# A minibinder against a Bacillota ferredoxin family protein

An arginine on a loop stands out at this site, beside a cysteine-rich surface of small hydrophobic residues and glutamates. The target is a ferredoxin family protein from a Bacillota bacterium, and the binder is a helical chain of 84 residues. Every structure and binding verdict here comes from computation, not experiment.

Target sequence: MGEKALKEDQKTFVGFRSEVPRGGSWTIYPGLCKGCGFCIEVCPVKVIDWSDRLGVYGTPSVEVEAEGCILCHQCERICPDAAIGVESRHREVAAKGQQEGAKDTGKNQP

Starting binder: NNLEAFRRLGMSAEDARELGSDVWYAMEDGNGAGAVRLLEREARRNPALARALRSFRREVREDMSAMEFMDLMFRIFRRHAAQQ

This is the structural model for those sequences.
């Protein structure tokens, strides 16, 4: 996987956003990523892996299999370089999942 | 991809992701009973999942963190998926 680094990707702190099917996003900033791999290890569903994009030291950065991401924020929390951003509406989705069982009425709870 | 254990037991990719997410957040909220109920709901229509769930319930403990719960769950479900 050792393609040479793309200077543009590293210089501008460019984020590469992946849309997650449940209404969220997972973003990697290779210009911040030092390639430690902690995010890969902490992912409870193991959908993060090494990428063709290179990070700060010219080692591989990471990417996500977005279809399997559950928006749990663990990778964002563990990253020592703040190179991963997770935007999630999971609390809203989980609440809807709980009330879907019996009724179709909208719930106007705070 | 740990959700593969669910898919190999017969769940669609979408259902596997939703179940994994809902179980995770139930555990993060301290709702272990809710997490188990979510698994039981899916197991009602999936006998292979039901067999894996029975094994999982024999090992799950109430003091598990969300990460420990997910790790145990996927390990057991993967084992059952391999026996198909």
């Amino acid at each position: 996987m050792g393609e040479k680094a793309l200077k543009e990707d590293q210089k501008t702190f460019v984020g590469f956003r992946s849309e997650v099917p449940r209404g969220g996003s997972w973003t990697i900033y290779p210009g911040l990523c030092k390639g430690c791999g902690f995010c890969i290890e902490v992912c409870p569903v193991k959908v993060i892996d090494w990428s063709d994009r290179l990070g700060v030291y010219g080692t591989p950065s990471v990417e996500v299999e977005a279809e399997g991401c559950i928006l749990c924020h663990q990778c964002e929390r563990i990253c020592p370089d703040a190179a991963i951003g997770v935007e999630s509406r999971h609390r809203e989705v989980a609440a809807k999942g709980q009330q879907e069982g019996a009724k179709d009425t909208g719930k106007n709870q705070p | 991809n740990n959700l593969e254990a669910f898919r190999r037991l017969g769940m669609s990719a979408e259902d596997a992701r939703e179940l994994g997410s809902d179980v995770w957040y139930a555990m993060e909220d301290g709702n272990g009973a809710g997490a188990v109920r979510l698994l039981e709901r899916e197991a009602r229509r999936n006998p292979a999942l039901a067999r894996a769930l029975r094994s999982f319930r024999r090992e799950v403990r109430e003091d598990m963190s969300a990460m420990e719960f997910m790790d145990l769950m996927f390990r057991i479900f993967r084992r059952h998926a391999a026996q198909q």

Each round makes one edit to the parent, the best design so far.

## Round 1: asparagine 2 to leucine

Binder Asn2, in helix 1, lies against target Val45 and Lys46 and hydrogen-bonds to the backbones of Pro44 and Val45. Applied to this binder, leucine is predicted to be detrimental to binding, so the parent stays.

Leucine keeps only the Val45 contacts. The binder shifts, and its Asn1 loses a backbone hydrogen bond to target Lys46, suggesting that a hydrophobic replacement unsettles the N-terminus.

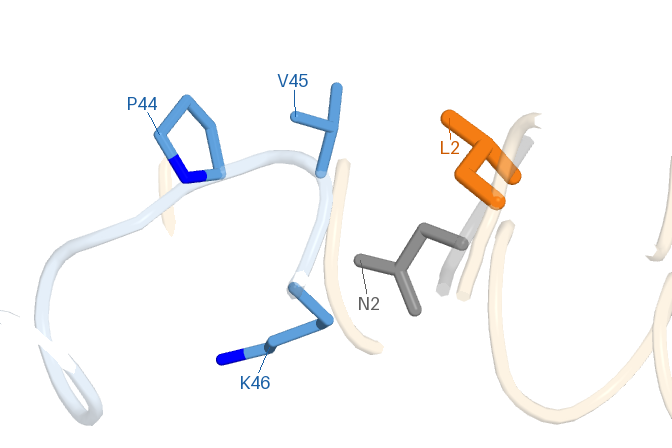
Asparagine 2 (gray) to leucine (orange), with target Pro44, Val45 and Lys46 in blue. In every panel, a dashed line is a polar contact in that particular model; some don't hold up in repeat predictions, and the text doesn't count them.

## Round 2: serine 21 to alanine

Binder Ser21, in helix 2, touches target Arg22 and Ile70 and hydrogen-bonds to the arginine. With the change to alanine, the predicted outcome is a large improvement, and this design becomes the parent.

Alanine keeps both neighbours without the hydrogen bond. The binder resettles: its Tyr25 gains a hydrogen bond to the target's Ile70 backbone, while its Asp22 loses a salt bridge to target Arg22. A small nonpolar group probably fits best against the isoleucine.

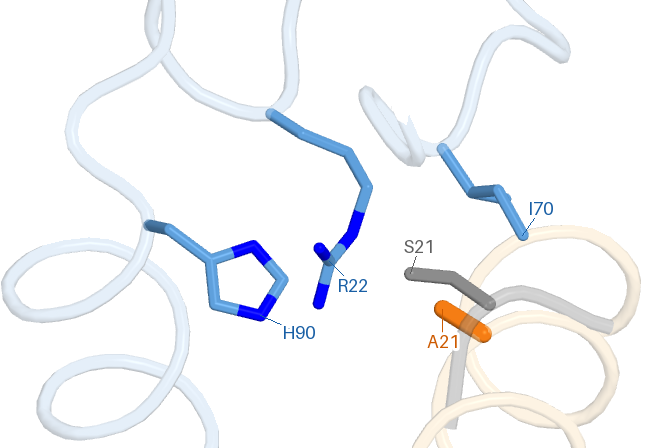
Serine 21 to alanine, with target Arg22, Ile70 and His90.

## Round 3: arginine 17 to phenylalanine

Binder Arg17, in helix 2, forms a salt bridge with target Glu67, hydrogen-bonds to its backbone, and touches Gly68 and the like-charged Arg22. The variant's predicted affinity comes out far behind the parent's, and the edit is dropped.

In a shifted pose, the ring meets target Arg22 and Ile70. Losing the hold on Glu67 likely outweighs any relief from charge repulsion.

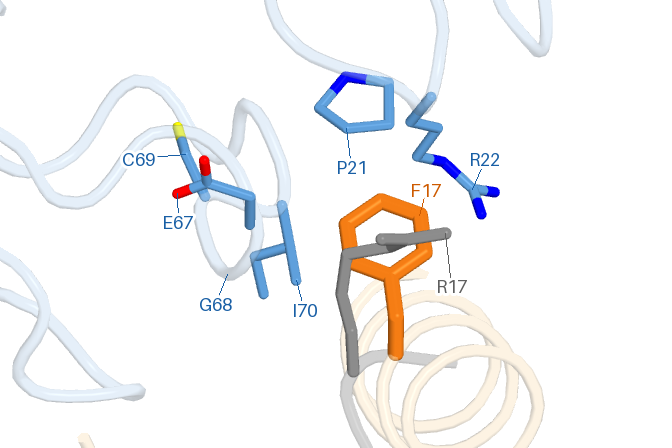
Arginine 17 to phenylalanine, with target residues including Arg22, Glu67 and Ile70.

## Round 4: alanine 21 to asparagine

Binder Ala21 nestles against target Arg22 and Ile70. Predicted binding with asparagine worsens sharply, so alanine stays.

Asparagine hydrogen-bonds to the target's Ile70 backbone but gives up the close packing. The binder moves, and its Tyr25 loses its own bond to that backbone. The spot seems too tight for an amide.

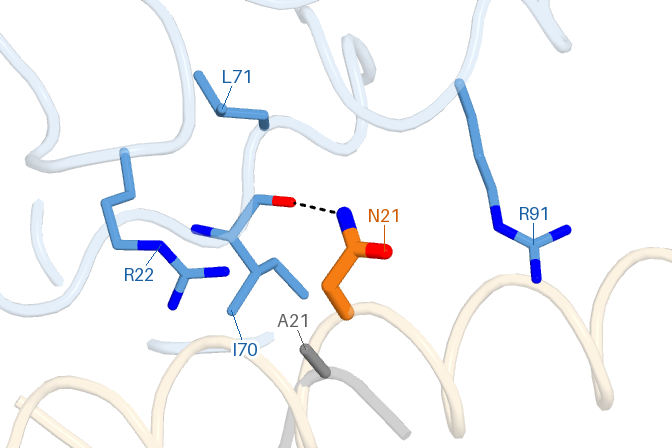
Alanine 21 to asparagine, with target Arg22, Ile70, Leu71 and Arg91.

## Round 5: asparagine 2 to phenylalanine

Binder Asn2 now touches target Val45 and Lys46, with a backbone hydrogen bond to the valine. Swapping in phenylalanine is expected to leave a weaker binder, and the parent stands.

Phenylalanine holds Val45 but not Lys46. Binder Asn1 again loses its bond to target Lys46, and binder Leu3 leaves Val45, so the ring probably displaces its neighbours.

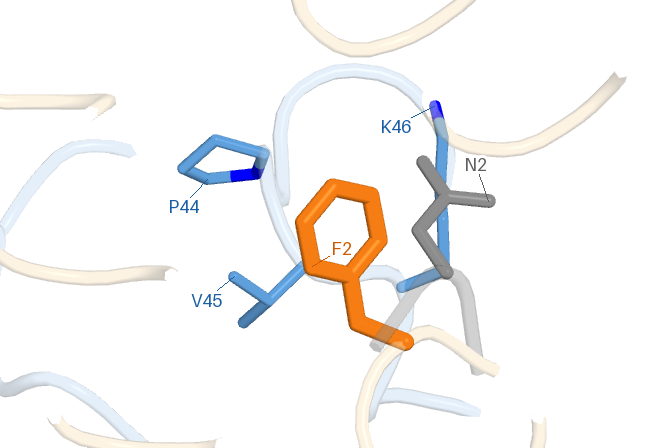
Asparagine 2 to phenylalanine, with target Pro44, Val45 and Lys46.

## Round 6: phenylalanine 74 to tyrosine

Binder Phe74, in helix 5, rests on target Val45. The edit pushes predicted binding steeply downward and is discarded.

Tyrosine still reaches Val45, but the binder shifts and its Asn1 and Asn2 lose their hydrogen bonds to the target. The added hydroxyl may crowd the N-terminus, which meets the same valine.

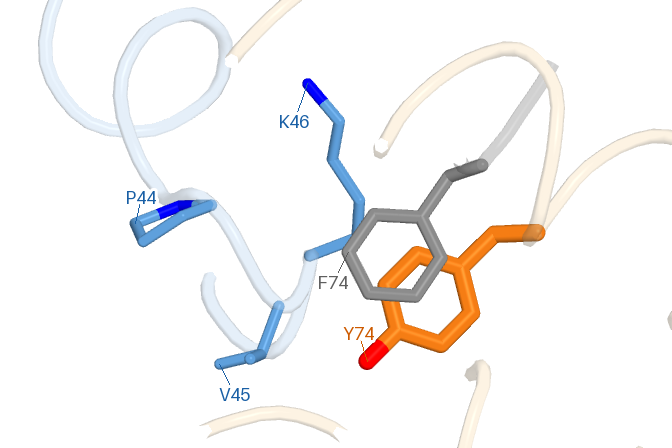
Phenylalanine 74 to tyrosine, with target Pro44, Val45 and Lys46.

## Round 7: glutamate 40 to leucine

Binder Glu40, in helix 3, makes no lasting contact with the target. Leucine here is predicted to be highly detrimental to binding and is not kept.

It makes no lasting contact either, so the interface does not explain the loss.

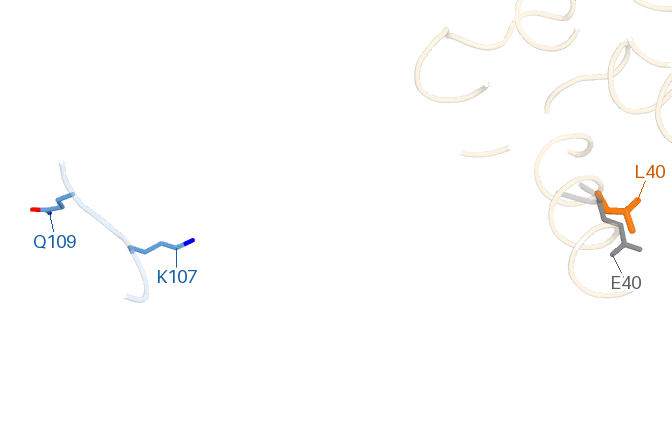
Glutamate 40 to leucine, with target Lys107 and Gln109.

## Round 8: asparagine 1 to glycine

Binder Asn1 hydrogen-bonds to target Glu65 and, backbone to backbone, to Lys46. The computed outcome of the change is a large decline, and the parent remains.

Glycine holds neither partner, and binder Asn2 and Leu3 lose interactions with target Val45. Without a polar side chain to tether it, the flexible terminus probably frays.

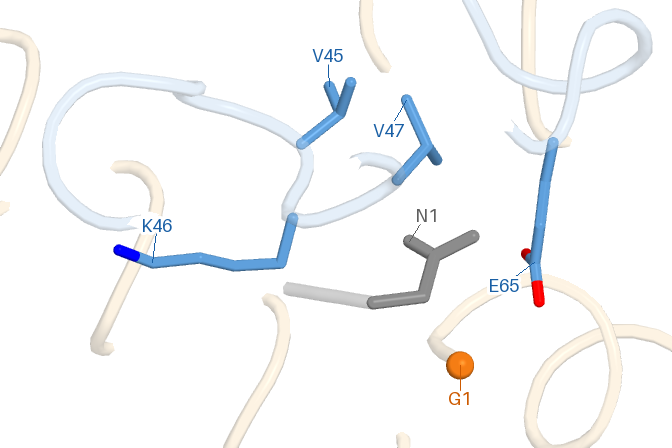
Asparagine 1 to glycine, with target Val45, Lys46, Val47 and Glu65.

## Round 9: glutamate 18 to leucine

Binder Glu18, in helix 2, forms a salt bridge with target Arg22. The leucine variant's modelled affinity comes out behind the parent's, so glutamate stays.

Leucine finds no stable partner. As the binder shifts, its Glu14 takes over the salt bridge, but its Arg17 and Ala21 lose contact with target Arg22. The location of the negative charge appears to matter.

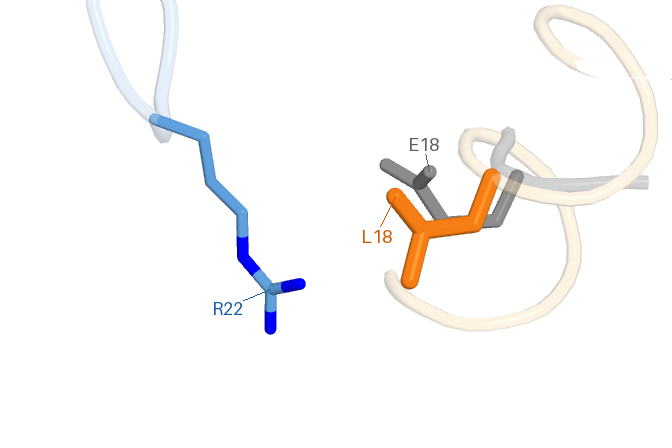
Glutamate 18 to leucine, with target Arg22.

## Round 10: alanine 21 to threonine

Binder Ala21 offers only a methyl group to target Arg22 and Ile70. Predicted binding with threonine worsens greatly, and the edit is set aside.

Threonine touches the same residues, though the binder moves. The contacts explain little, but serine, asparagine and threonine are all larger and more polar than alanine, and either property could be the cost.

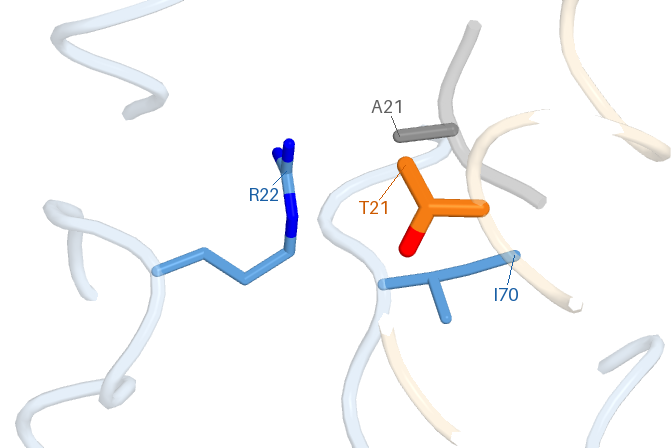
Alanine 21 to threonine, with target Arg22 and Ile70.

## Round 11: arginine 17 to glutamate

Binder Arg17 pairs with target Glu67 while touching Gly68 and Arg22. Swapping in glutamate is predicted to leave a much weaker binder, so arginine stays.

Glutamate forms a salt bridge with target Arg22 but loses its hold on Glu67, which it may repel. Of the two target charges, Glu67 seems the one to complement from here.

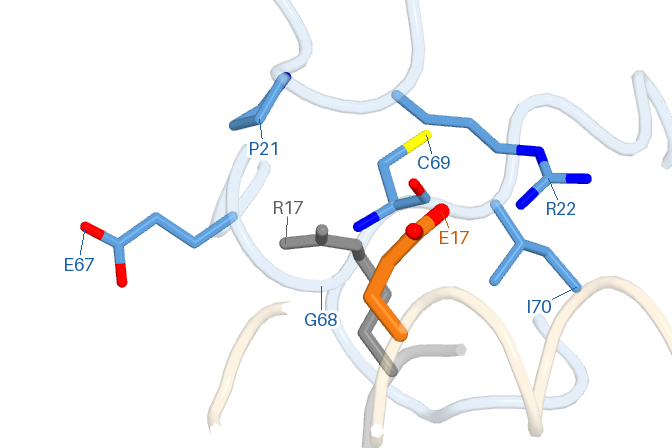
Arginine 17 to glutamate, with target residues including Arg22, Glu67 and Gly68.

## Round 12: arginine 17 to tyrosine

Binder Arg17 engages both the side chain and backbone of target Glu67. Tyrosine pushes predicted binding far downward, and the parent is unchanged.

The binder shifts, with the ring against target Arg22, Gly68 and Cys69. Like phenylalanine and glutamate, tyrosine leaves Glu67 unpaired, the likely common cause.

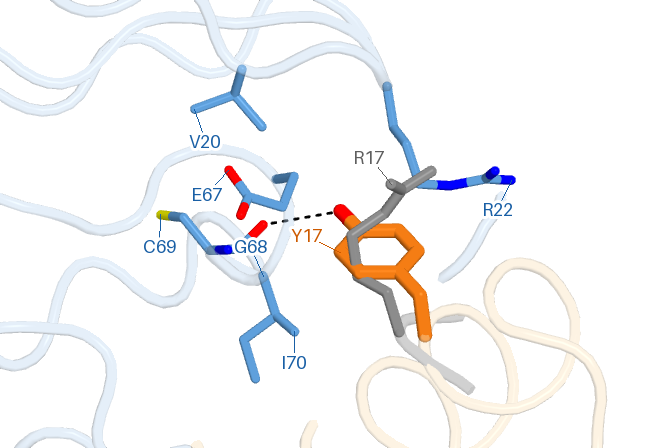
Arginine 17 to tyrosine, with the old binder overlaid on the new pose and target residues including Arg22, Glu67, Gly68 and Cys69.

## Round 13: glutamate 18 to lysine

Binder Glu18 balances the charge of target Arg22. Lysine is predicted to be detrimental to binding and is not carried forward.

It makes no lasting contact, the binder moves, and binder Arg17 leaves target Arg22. Since neutral leucine also falls behind, the missing salt bridge is a likelier cause than new repulsion.

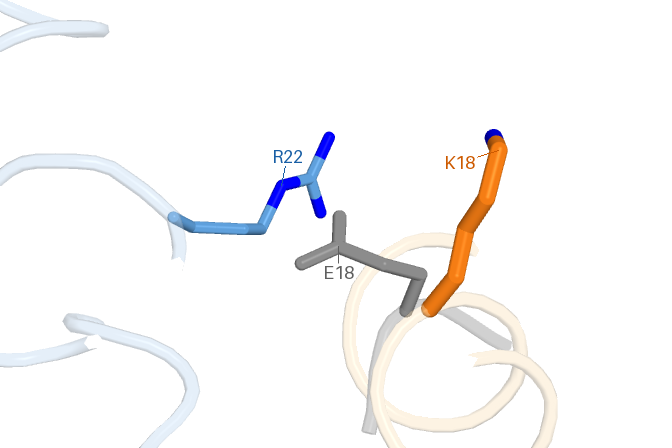
Glutamate 18 to lysine, with target Arg22 and the old binder overlaid on the new pose.

## Round 14: asparagine 2 to tyrosine

Binder Asn2 sits against target Val45 and Lys46, bonded to the valine's backbone. The predicted outcome of the change is a large decline, so asparagine stays.

Tyrosine touches Val45 without that hydrogen bond, and binder Asn1 and Leu3 lose interactions with target Lys46 and Val45, respectively. Bulk here again seems to pry the terminus away.

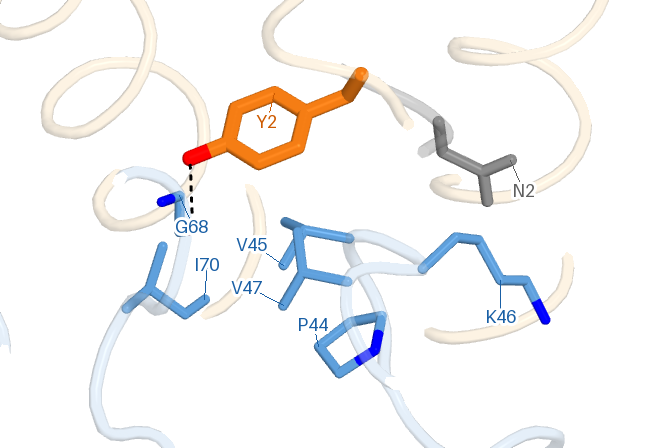
Asparagine 2 to tyrosine, with target residues including Pro44, Val45 and Lys46.

## Round 15: leucine 3 to asparagine

Binder Leu3, in helix 1, lies against target Val45 and Gly68. The variant's predicted affinity comes out far behind the parent's, and leucine is retained.

Asparagine trades that packing for a hydrogen bond to the target's Gly68 backbone, probably poor compensation on a hydrophobic patch.

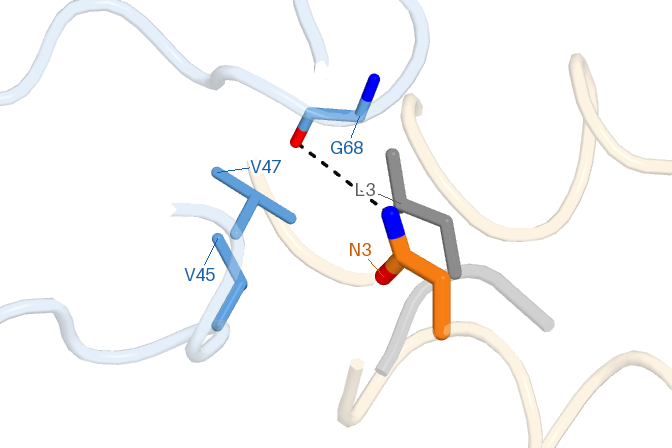
Leucine 3 to asparagine, with target Val45, Val47 and Gly68.

## Round 16: asparagine 31 to aspartate

Binder Asn31 lies in a loop and has no lasting target contact. Predicted binding with aspartate improves, and this design becomes the parent.

Aspartate also stays clear of the target, while binder Ala13 newly touches target Glu67. The contacts give no clear reason for the gain.

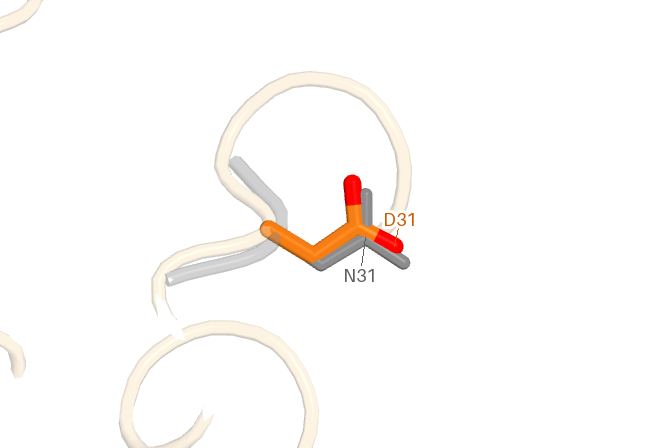
Asparagine 31 to aspartate, with the old binder overlaid on the new pose and no target residue near enough to draw.

## Round 17: asparagine 1 to tyrosine

In the new parent, binder Asn1 hydrogen-bonds to target Glu65. Swapping in tyrosine is expected to leave a much weaker binder, and the edit is dropped.

The ring lies against target Lys46, Val47 and Glu65 without that bond, and binder Asn2 and Leu3 both leave Val45. As with glycine, losing the polar tether seems to dislodge the terminus.

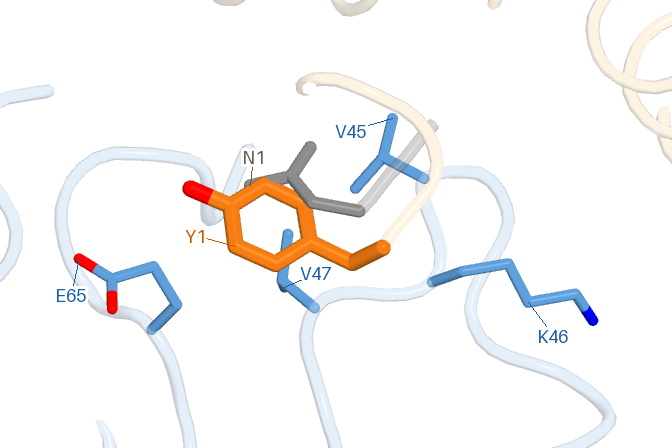
Asparagine 1 to tyrosine, with target Val45, Lys46, Val47 and Glu65.

## The best design and what the target wants

The best design, from round 16, carries serine 21 to alanine and asparagine 31 to aspartate. It is predicted to bind far better than the start, with a confidently modelled interface.

Final binder: NNLEAFRRLGMSAEDARELGADVWYAMEDGDGAGAVRLLEREARRNPALARALRSFRREVREDMSAMEFMDLMFRIFRRHAAQQ

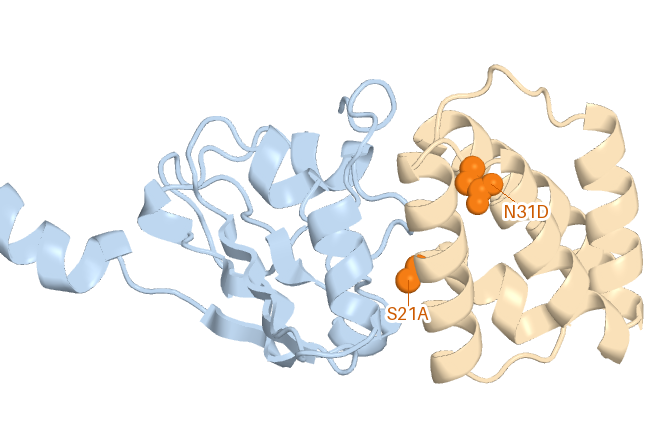
The final complex, with the target pale blue, the binder pale orange and the changed side chains as orange spheres.

Around target Val45, the predictions favor a compact, polar N-terminus backed by hydrophobic side chains. Binder Asn1 bonds to target Glu65, binder Asn2 pairs with the Val45 backbone, and binder Leu3 and Phe74 cover the valine.

Along binder helix 2, they favor arginine at 17 for target Glu67, glutamate at 18 for target Arg22, and alanine at 21 against target Ile70. Aspartate at binder position 31 and glutamate at 40 are preferred for unclear reasons. Binder Trp24, Tyr25, Glu28, Met67 and Met70 complete the interface around target Pro44 and Ile70 to Gln74, but their preferences are untested.

The predictions argue against glycine or tyrosine at binder position 1, bulky or hydrophobic groups at 2, polar groups at 3, 21 or 74, and giving up the charge at 17 or 18, even for a new contact.